The target is a glyoxalase-like domain-containing protein from Actinomycetota.

Target sequence: MGFQVTIDVADPHAQARFWAAALGYDIEDHSNAIREILDQGFVSEDDVVDIDGRLHWRVAAAIRHPDDTDRNPLDDPAPRRLLFWQVSEAKRSKNRIHLDLNVGPDRLDDEVARLTALGATELYRVDEPHSNHVTLADPEGNEFCIQ

Starting minibinder sequence: MLRVRVRAPNRGRHMIAKIKFKDEVISVDAEDAEVEDGQTVFEAEFDLDEDDDEDDEPQATILAGASVYLPDSVEVV

The two are predicted to dock like this:
Amino acid sequence: MGFQVTIDVADPHAQARFWAAALGYDIEDHSNAIREILDQGFVSEDDVVDIDGRLHWRVAAAIRHPDDTDRNPLDDPAPRRLLFWQVSEAKRSKNRIHLDLNVGPDRLDDEVARLTALGATELYRVDEPHSNHVTLADPEGNEFCIQ
Amino acid sequence: MLRVRVRAPNRGRHMIAKIKFKDEVISVDAEDAEVEDGQTVFEAEFDLDEDDDEDDEPQATILAGASVYLPDSVEVV
Repeated sequence: MGFQVTIDVADPHAQARFWAAALGYDIEDHSNAIREILDQGFVSEDDVVDIDGRLHWRVAAAIRHPDDTDRNPLDDPAPRRLLFWQVSEAKRSKNRIHLDLNVGPDRLDDEVARLTALGATELYRVDEPHSNHVTLADPEGNEFCIQ
Repeated sequence: MLRVRVRAPNRGRHMIAKIKFKDEVISVDAEDAEVEDGQTVFEAEFDLDEDDDEDDEPQATILAGASVYLPDSVEVV
């Protein structure tokens, strides 16, 4: 059984940039497929955005682990992949699911500095004999932990 | 009135059908579609002009999870 993570977002491309940098993942390039269906008249300029000379969907972006470039999202095992899907509803409460990133205890402070420089916000820390982690929010307020 | 039914393999809720007739495109989100026999069934309706050419056929493409797919079928109903 395979799975992927989908995150409802306001801005798929800003979220994809943050999470790709945070995880060391690659942003998927759909430019050729988008150009084809744009030329065929199935979509308009309102459905696409140009980012650094490449076409992207306005409503969606995806990132994947660099070792999983040849996998279909429906494969088993599925690629390690995050899909960012645009929604109009704003986040209103704490998320019921979040990611735990394993950075190692010796890297914790350096990773907090790196992630906040990328646009995360530190929320709180736990520094106890049995638990050492930091909870952060991504640029849209989605909670995640590093440990 | 031209009613078009588009079928694609069910790939979950992150699907949008772009259904085209002549110069008009209607977007249908999977949230507004039905699931039948492992397929997602999208429907759109187009207003017909009195001068519409009977050789004009509807077409569709499927956006699913940032990827683009051909539908299984496009039918006038």

All structures and binding outcomes described here are computational predictions, and none comes from an assay.

The first step is K20A in the binder, and predicted affinity is severely compromised. In the starting design, K20 extends from the second strand, hydrogen-bonds to the backbone of target Q40 and lies against target G41 and F42. With alanine, the complex cannot be modelled reliably. A methyl group probably falls short of this target loop, although the uncertain structure cannot show which contact matters. The starting design remains the incumbent.

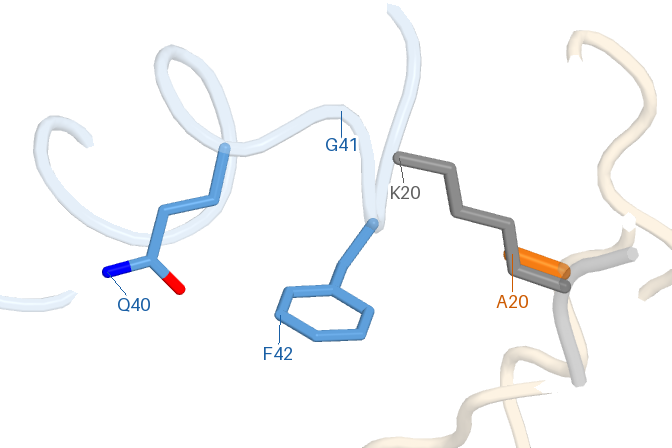
K20A near target Q40, G41 and F42, with the old side chain in gray, the new one in orange and target residues in blue. The close-ups each come from a single predicted structure, whose polar contacts are dashed; the description keeps to bonds found in a majority of the models.

K20Y yields a binder predicted to grip the target far less firmly than the incumbent does. Again, no dependable bound arrangement emerges. Since both a small residue and a large aromatic one fare badly, the site seems to suit a long, slender, flexible side chain, possibly helped by its positive charge. K20 stays.

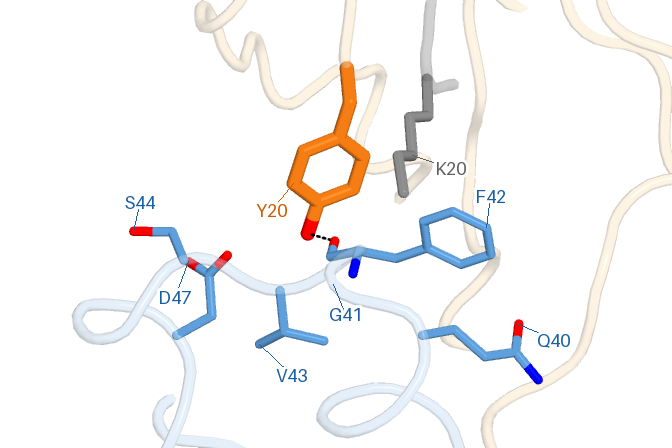
K20Y beside target Q40, G41, F42, V43, S44 and D47.

Introduced into the incumbent, H14R/V35I/F42Y produces essentially no net change in predicted binding. The binder's loop residue H14 rests against target T6, L83 and W85, whereas arginine only grazes these and target D8. Binder strand positions 35 and 42 have no lasting contact with the target before or after. Elsewhere, binder V68 gains target A33 and binder Y69 gains target N72, while binder I16 loses target W85 and binder K18 loses both target V43 and its salt bridge to target D47. The set is not carried forward.

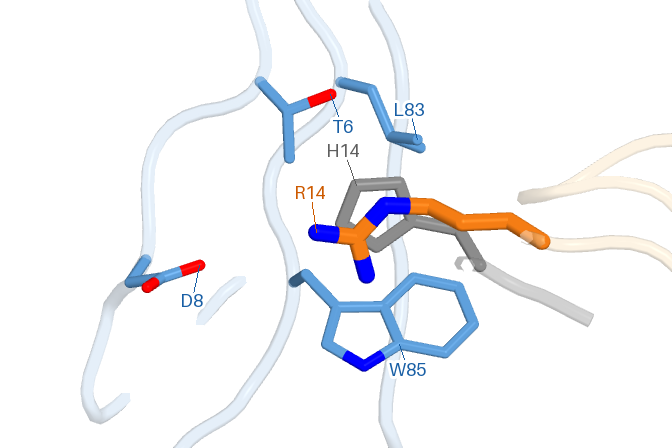
H14R with target T6, D8, L83 and W85.

H14R on its own improves predicted affinity. Arginine gives up the histidine's hold on target T6 and L83 but settles against target W85, whose indole ring can suit a long, cationic side chain. Binder V68 again gains target A33. Binder I16 loses target W85, the salt bridge from binder K18 disappears, and binder A66 loses a backbone hydrogen bond to target H30, so the contacts do not readily explain the gain. Comparison with the previous step suggests that V35I, F42Y or both offset the benefit there. The H14R design becomes the incumbent.

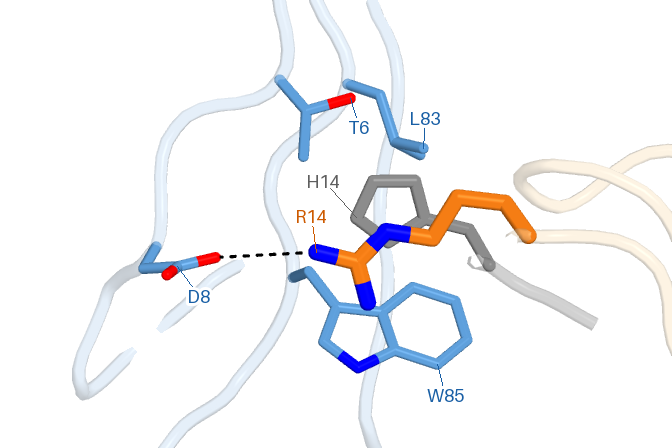
H14R as a single substitution, with target T6, D8, L83 and W85.

The effect of Q59R/T61V on predicted binding is positive. Both positions lie on the binder's sixth strand, and both already touch target F42. R59 keeps that contact and adds a hydrogen bond to target Q40, while binder K20 loses its bond to that residue's backbone. V61 has a methyl group in place of the threonine hydroxyl and now meets target I37 as well as F42. Greater polar reach at one position and a more nonpolar surface at the other could each contribute, but neither is tested alone. Both substitutions are kept.

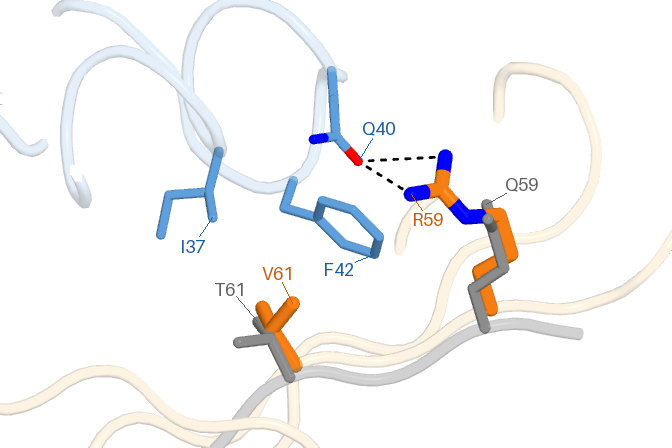
Q59R/T61V with target I37, Q40 and F42.

L63A in the binder greatly weakens predicted binding. Leucine, further along the sixth strand, leans on target W57. Alanine makes no persistent contact with the target, and binder V68 also loses target A33. Shortening the side chain probably uncovers part of the tryptophan and loosens the neighbouring hydrophobic contacts. The incumbent is unchanged.

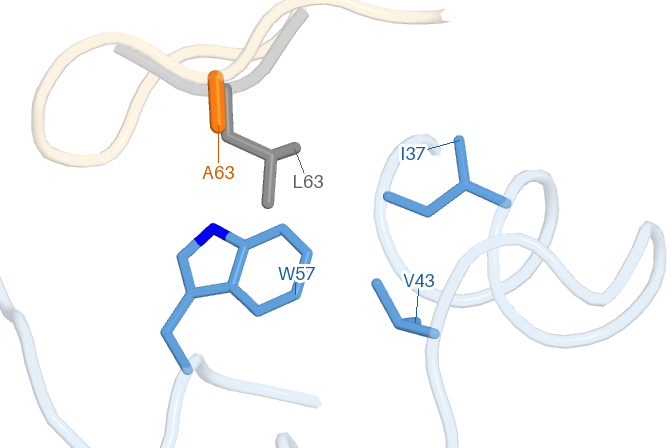
L63A with target I37, V43 and W57.

With L63I/S67D, predicted affinity improves. I63 retains target W57 and adds target I37, and its β-branched shape is well suited to a strand. On the binder's seventh strand, S67 only brushes target H30, P73 and R81, whereas aspartate forms a salt bridge with R81, at the price of lying near the like charge of target E28. Binder A66 gains a contact with target H30, and binder G65 loses a backbone hydrogen bond to target R81. The gain may come from the hydrophobic fit, the ion pair or both, and the two substitutions join the incumbent together.

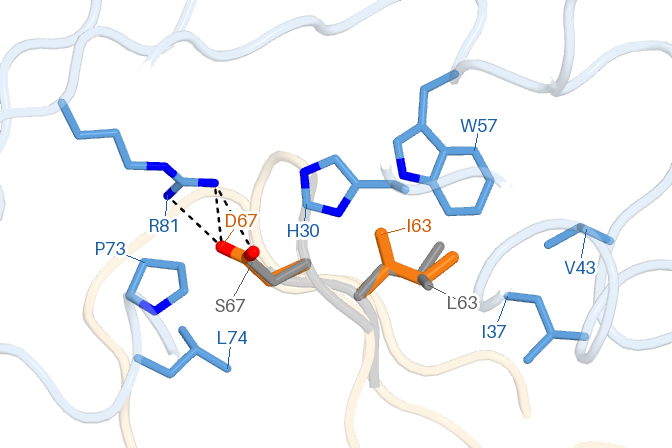
L63I/S67D with target H30, I37, V43, W57, P73, L74 and R81.

G65L yields a binder expected to hold the target far less firmly than the incumbent does. G65 sits in a binder loop and only skims target W57, L83 and W85. Leucine instead contacts target L74 and makes a backbone hydrogen bond to target R81. Binder R11 gains a salt bridge to target D75, and binder D67 moves away from target E28 and against H30. However, binder R14 loses target W85 and binder A66 no longer rests on target H30. This reshuffling suggests that the loop needs the small size or backbone freedom of glycine, which is retained.

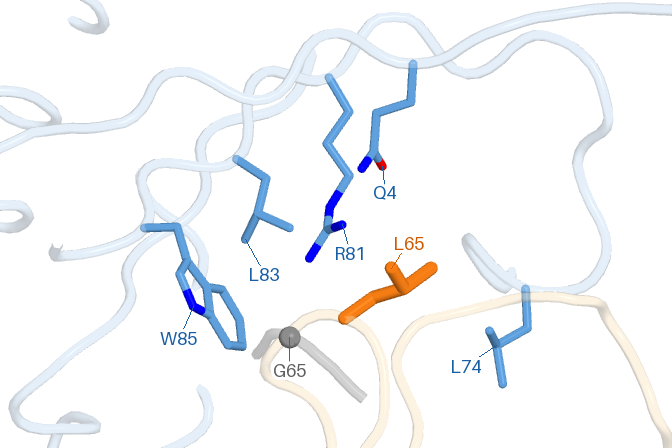
G65L with target Q4, L74, R81, L83 and W85.

Introduced into the incumbent, R14A/I63V produces a loss in predicted binding. A14 still touches target W85, though alanine has much less surface to offer than arginine. V63, one carbon shorter than isoleucine, keeps target W57 but no longer reaches target I37. Either truncation could account for the decline, and neither is adopted.

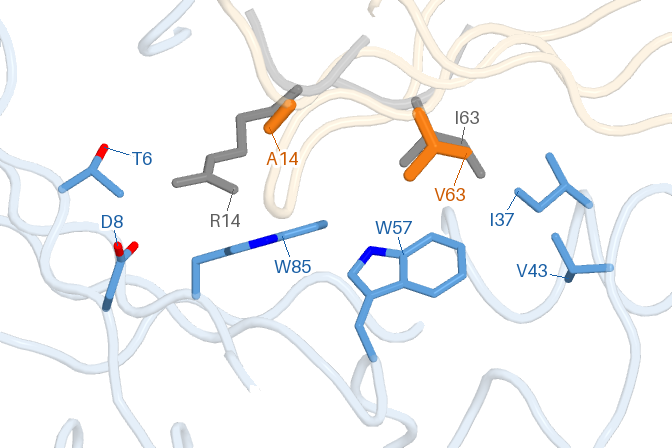
R14A/I63V with target T6, D8, I37, V43, W57 and W85.

R11Y/F21W/G65P sharply weakens predicted affinity. Binder loop position 11 makes only glancing contact with target L74 as either arginine or tyrosine, and position 21, on the second strand, has no sustained target contact as either aromatic residue. P65 presses against target L83 and W85, which glycine only skims. Proline restricts the backbone and removes an amide hydrogen, so it may distort the loop despite this closer contact. That reading agrees with G65L, but this step cannot separate the three substitutions. The incumbent stands.

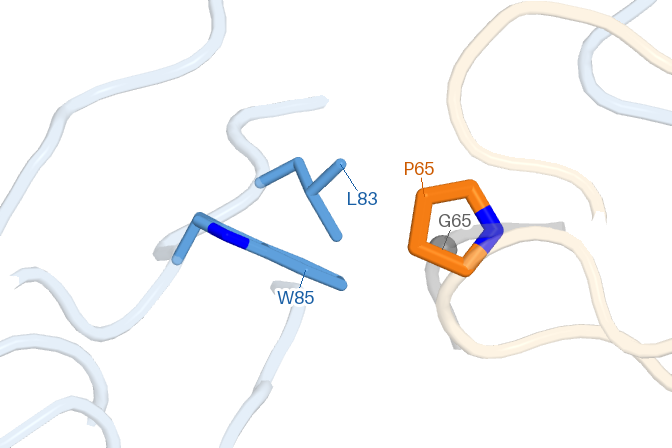
G65P with target L83 and W85.

The effect of I63L/V68R on predicted binding is strongly negative. Returning to leucine at binder position 63 keeps target W57 but gives up target I37. On the seventh strand, R68 maintains the valine's contact with target I37 and adds a salt bridge to target E36. An exposed ion pair may be poor compensation for placing a large charged group beside a hydrophobic patch, although the leucine may share responsibility. I63 and V68 both stay.

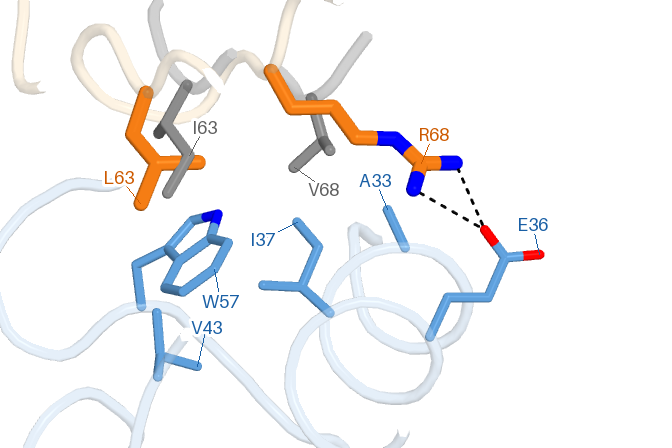
I63L/V68R with target A33, E36, I37, V43 and W57.

Y69Q in the binder leaves predicted binding about as it is. Neither tyrosine nor glutamine at this seventh-strand position engages the target consistently, which is probably why the aromatic ring can be exchanged for an amide with little consequence. The incumbent keeps Y69.

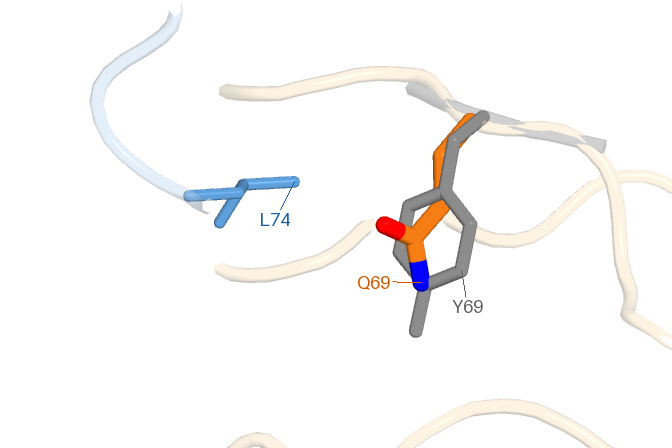
Y69Q near target L74.

With I63Q, predicted affinity is heavily compromised. Isoleucine bridges target I37 and W57, whereas glutamine makes only marginal contact with target V43 and W57. Binder V61 also loses target I37, and binder A66 loses its backbone hydrogen bond to target H30, which is present in the incumbent. Glutamine is similar in size to isoleucine, so the result, together with L63A, suggests that this site needs nonpolar character as well as bulk. I63 is retained.

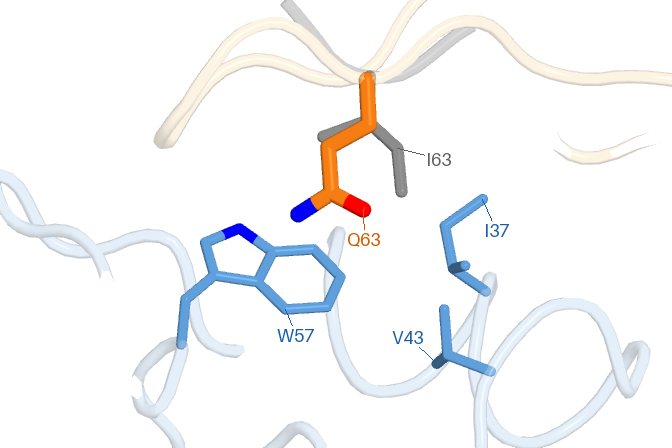
I63Q with target I37, V43 and W57.

A66S/Y69F yields a binder predicted to grip the target about as firmly as the incumbent does. The binder's loop residue A66 lies against target H30 and makes backbone hydrogen bonds to target H30 and W57. Serine keeps the bond to W57 and hydrogen-bonds to target H30 and R81. F69 picks up target L74, binder R14 gains target T6, and binder D67 gains a contact with target P73 and a salt bridge to target R71. These additions bring no net benefit, perhaps because the new polar interactions merely replace ones with water. The pair is not carried forward.

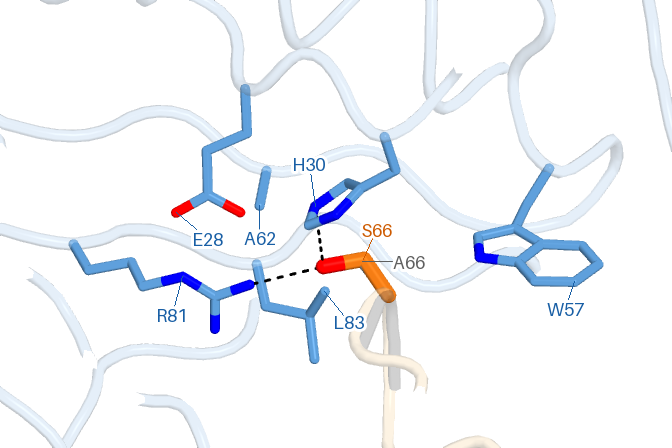
A66S with target E28, H30, W57, A62, R81 and L83.

Introduced into the incumbent, R11Y/R13P/F21W produces a gain in predicted binding. Where binder R11 only grazes target L74, tyrosine now sits against it, a good pairing of an aromatic ring with an aliphatic side chain. Binder positions 13 and 21 make no regular target contact before or after, though P13 may stiffen the loop that presents Y11. The individual contributions are unresolved. Because R11Y and F21W also appear in the much weaker G65P-containing design, P65 is the likely liability there, unless the pair depends on P13. All three substitutions enter the incumbent.

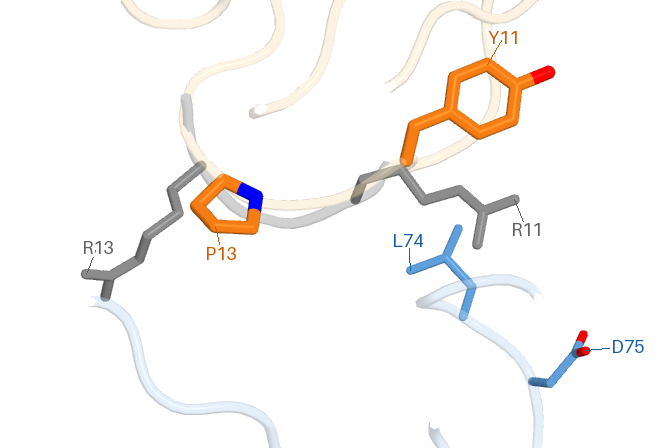
R11Y/R13P near target L74 and D75.

Y11E weakens predicted affinity. Glutamate retains only a faint contact with target L74, and new contacts from binder V68 to target W57 and from binder Y69 to target L74 do not make up the difference. A carboxylate is probably a poor partner for leucine and may also be repelled by nearby target D75. Y11 is kept.

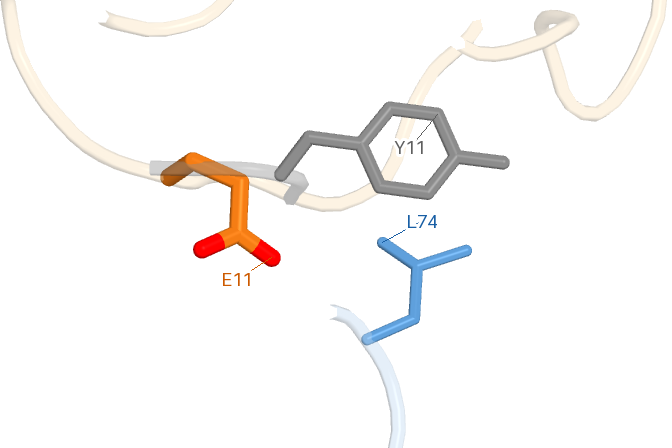
Y11E beside target L74.

The best design overall carries R11Y/R13P/H14R/F21W/Q59R/T61V/L63I/S67D. It is predicted to bind far better than the starting design, and its interface is modelled with confidence.

Final sequence: MLRVRVRAPNYGPRMIAKIKWKDEVISVDAEDAEVEDGQTVFEAEFDLDEDDDEDDEPRAVIIAGADVYLPDSVEVV

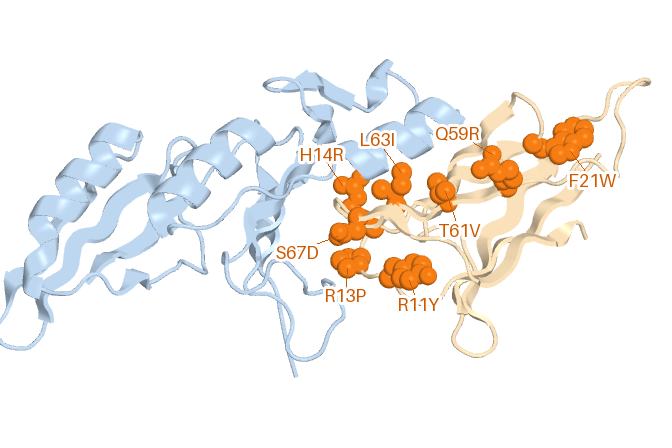
The whole final complex, with the target in pale blue, the binder in pale orange and side chains that differ from the start as orange spheres.

Against this target, the predictions favor a hydrophobic centre in which binder V61, I63 and V68 converge on target I37 and extend to target F42, W57 and A33, respectively. Position 63 does best with a substantial nonpolar side chain, and the best design uses isoleucine. Binder K18, K20, V25 and R59 also surround target F42, with the long, flexible lysine preferred at position 20 and R59 hydrogen-bonding to target Q40. Around this centre, the favored design places binder R14 against target W85, aromatic Y11 against target L74 and acidic D67 opposite target R81. It keeps G65 beside A66, whose backbone bonds to target H30 and W57, while binder position 69 is tolerant.

The predictions argue against alanine or tyrosine at binder position 20, alanine or glutamine at 63, leucine at 65 and glutamate at 11. Proline at 65, arginine at 68 and the shorter side chains of R14A/I63V are also disfavored, on the less direct evidence of combined substitutions. Extra hydrogen bonds and salt bridges do not reliably improve predicted binding, least of all when hydrophobic contacts are lost along the way.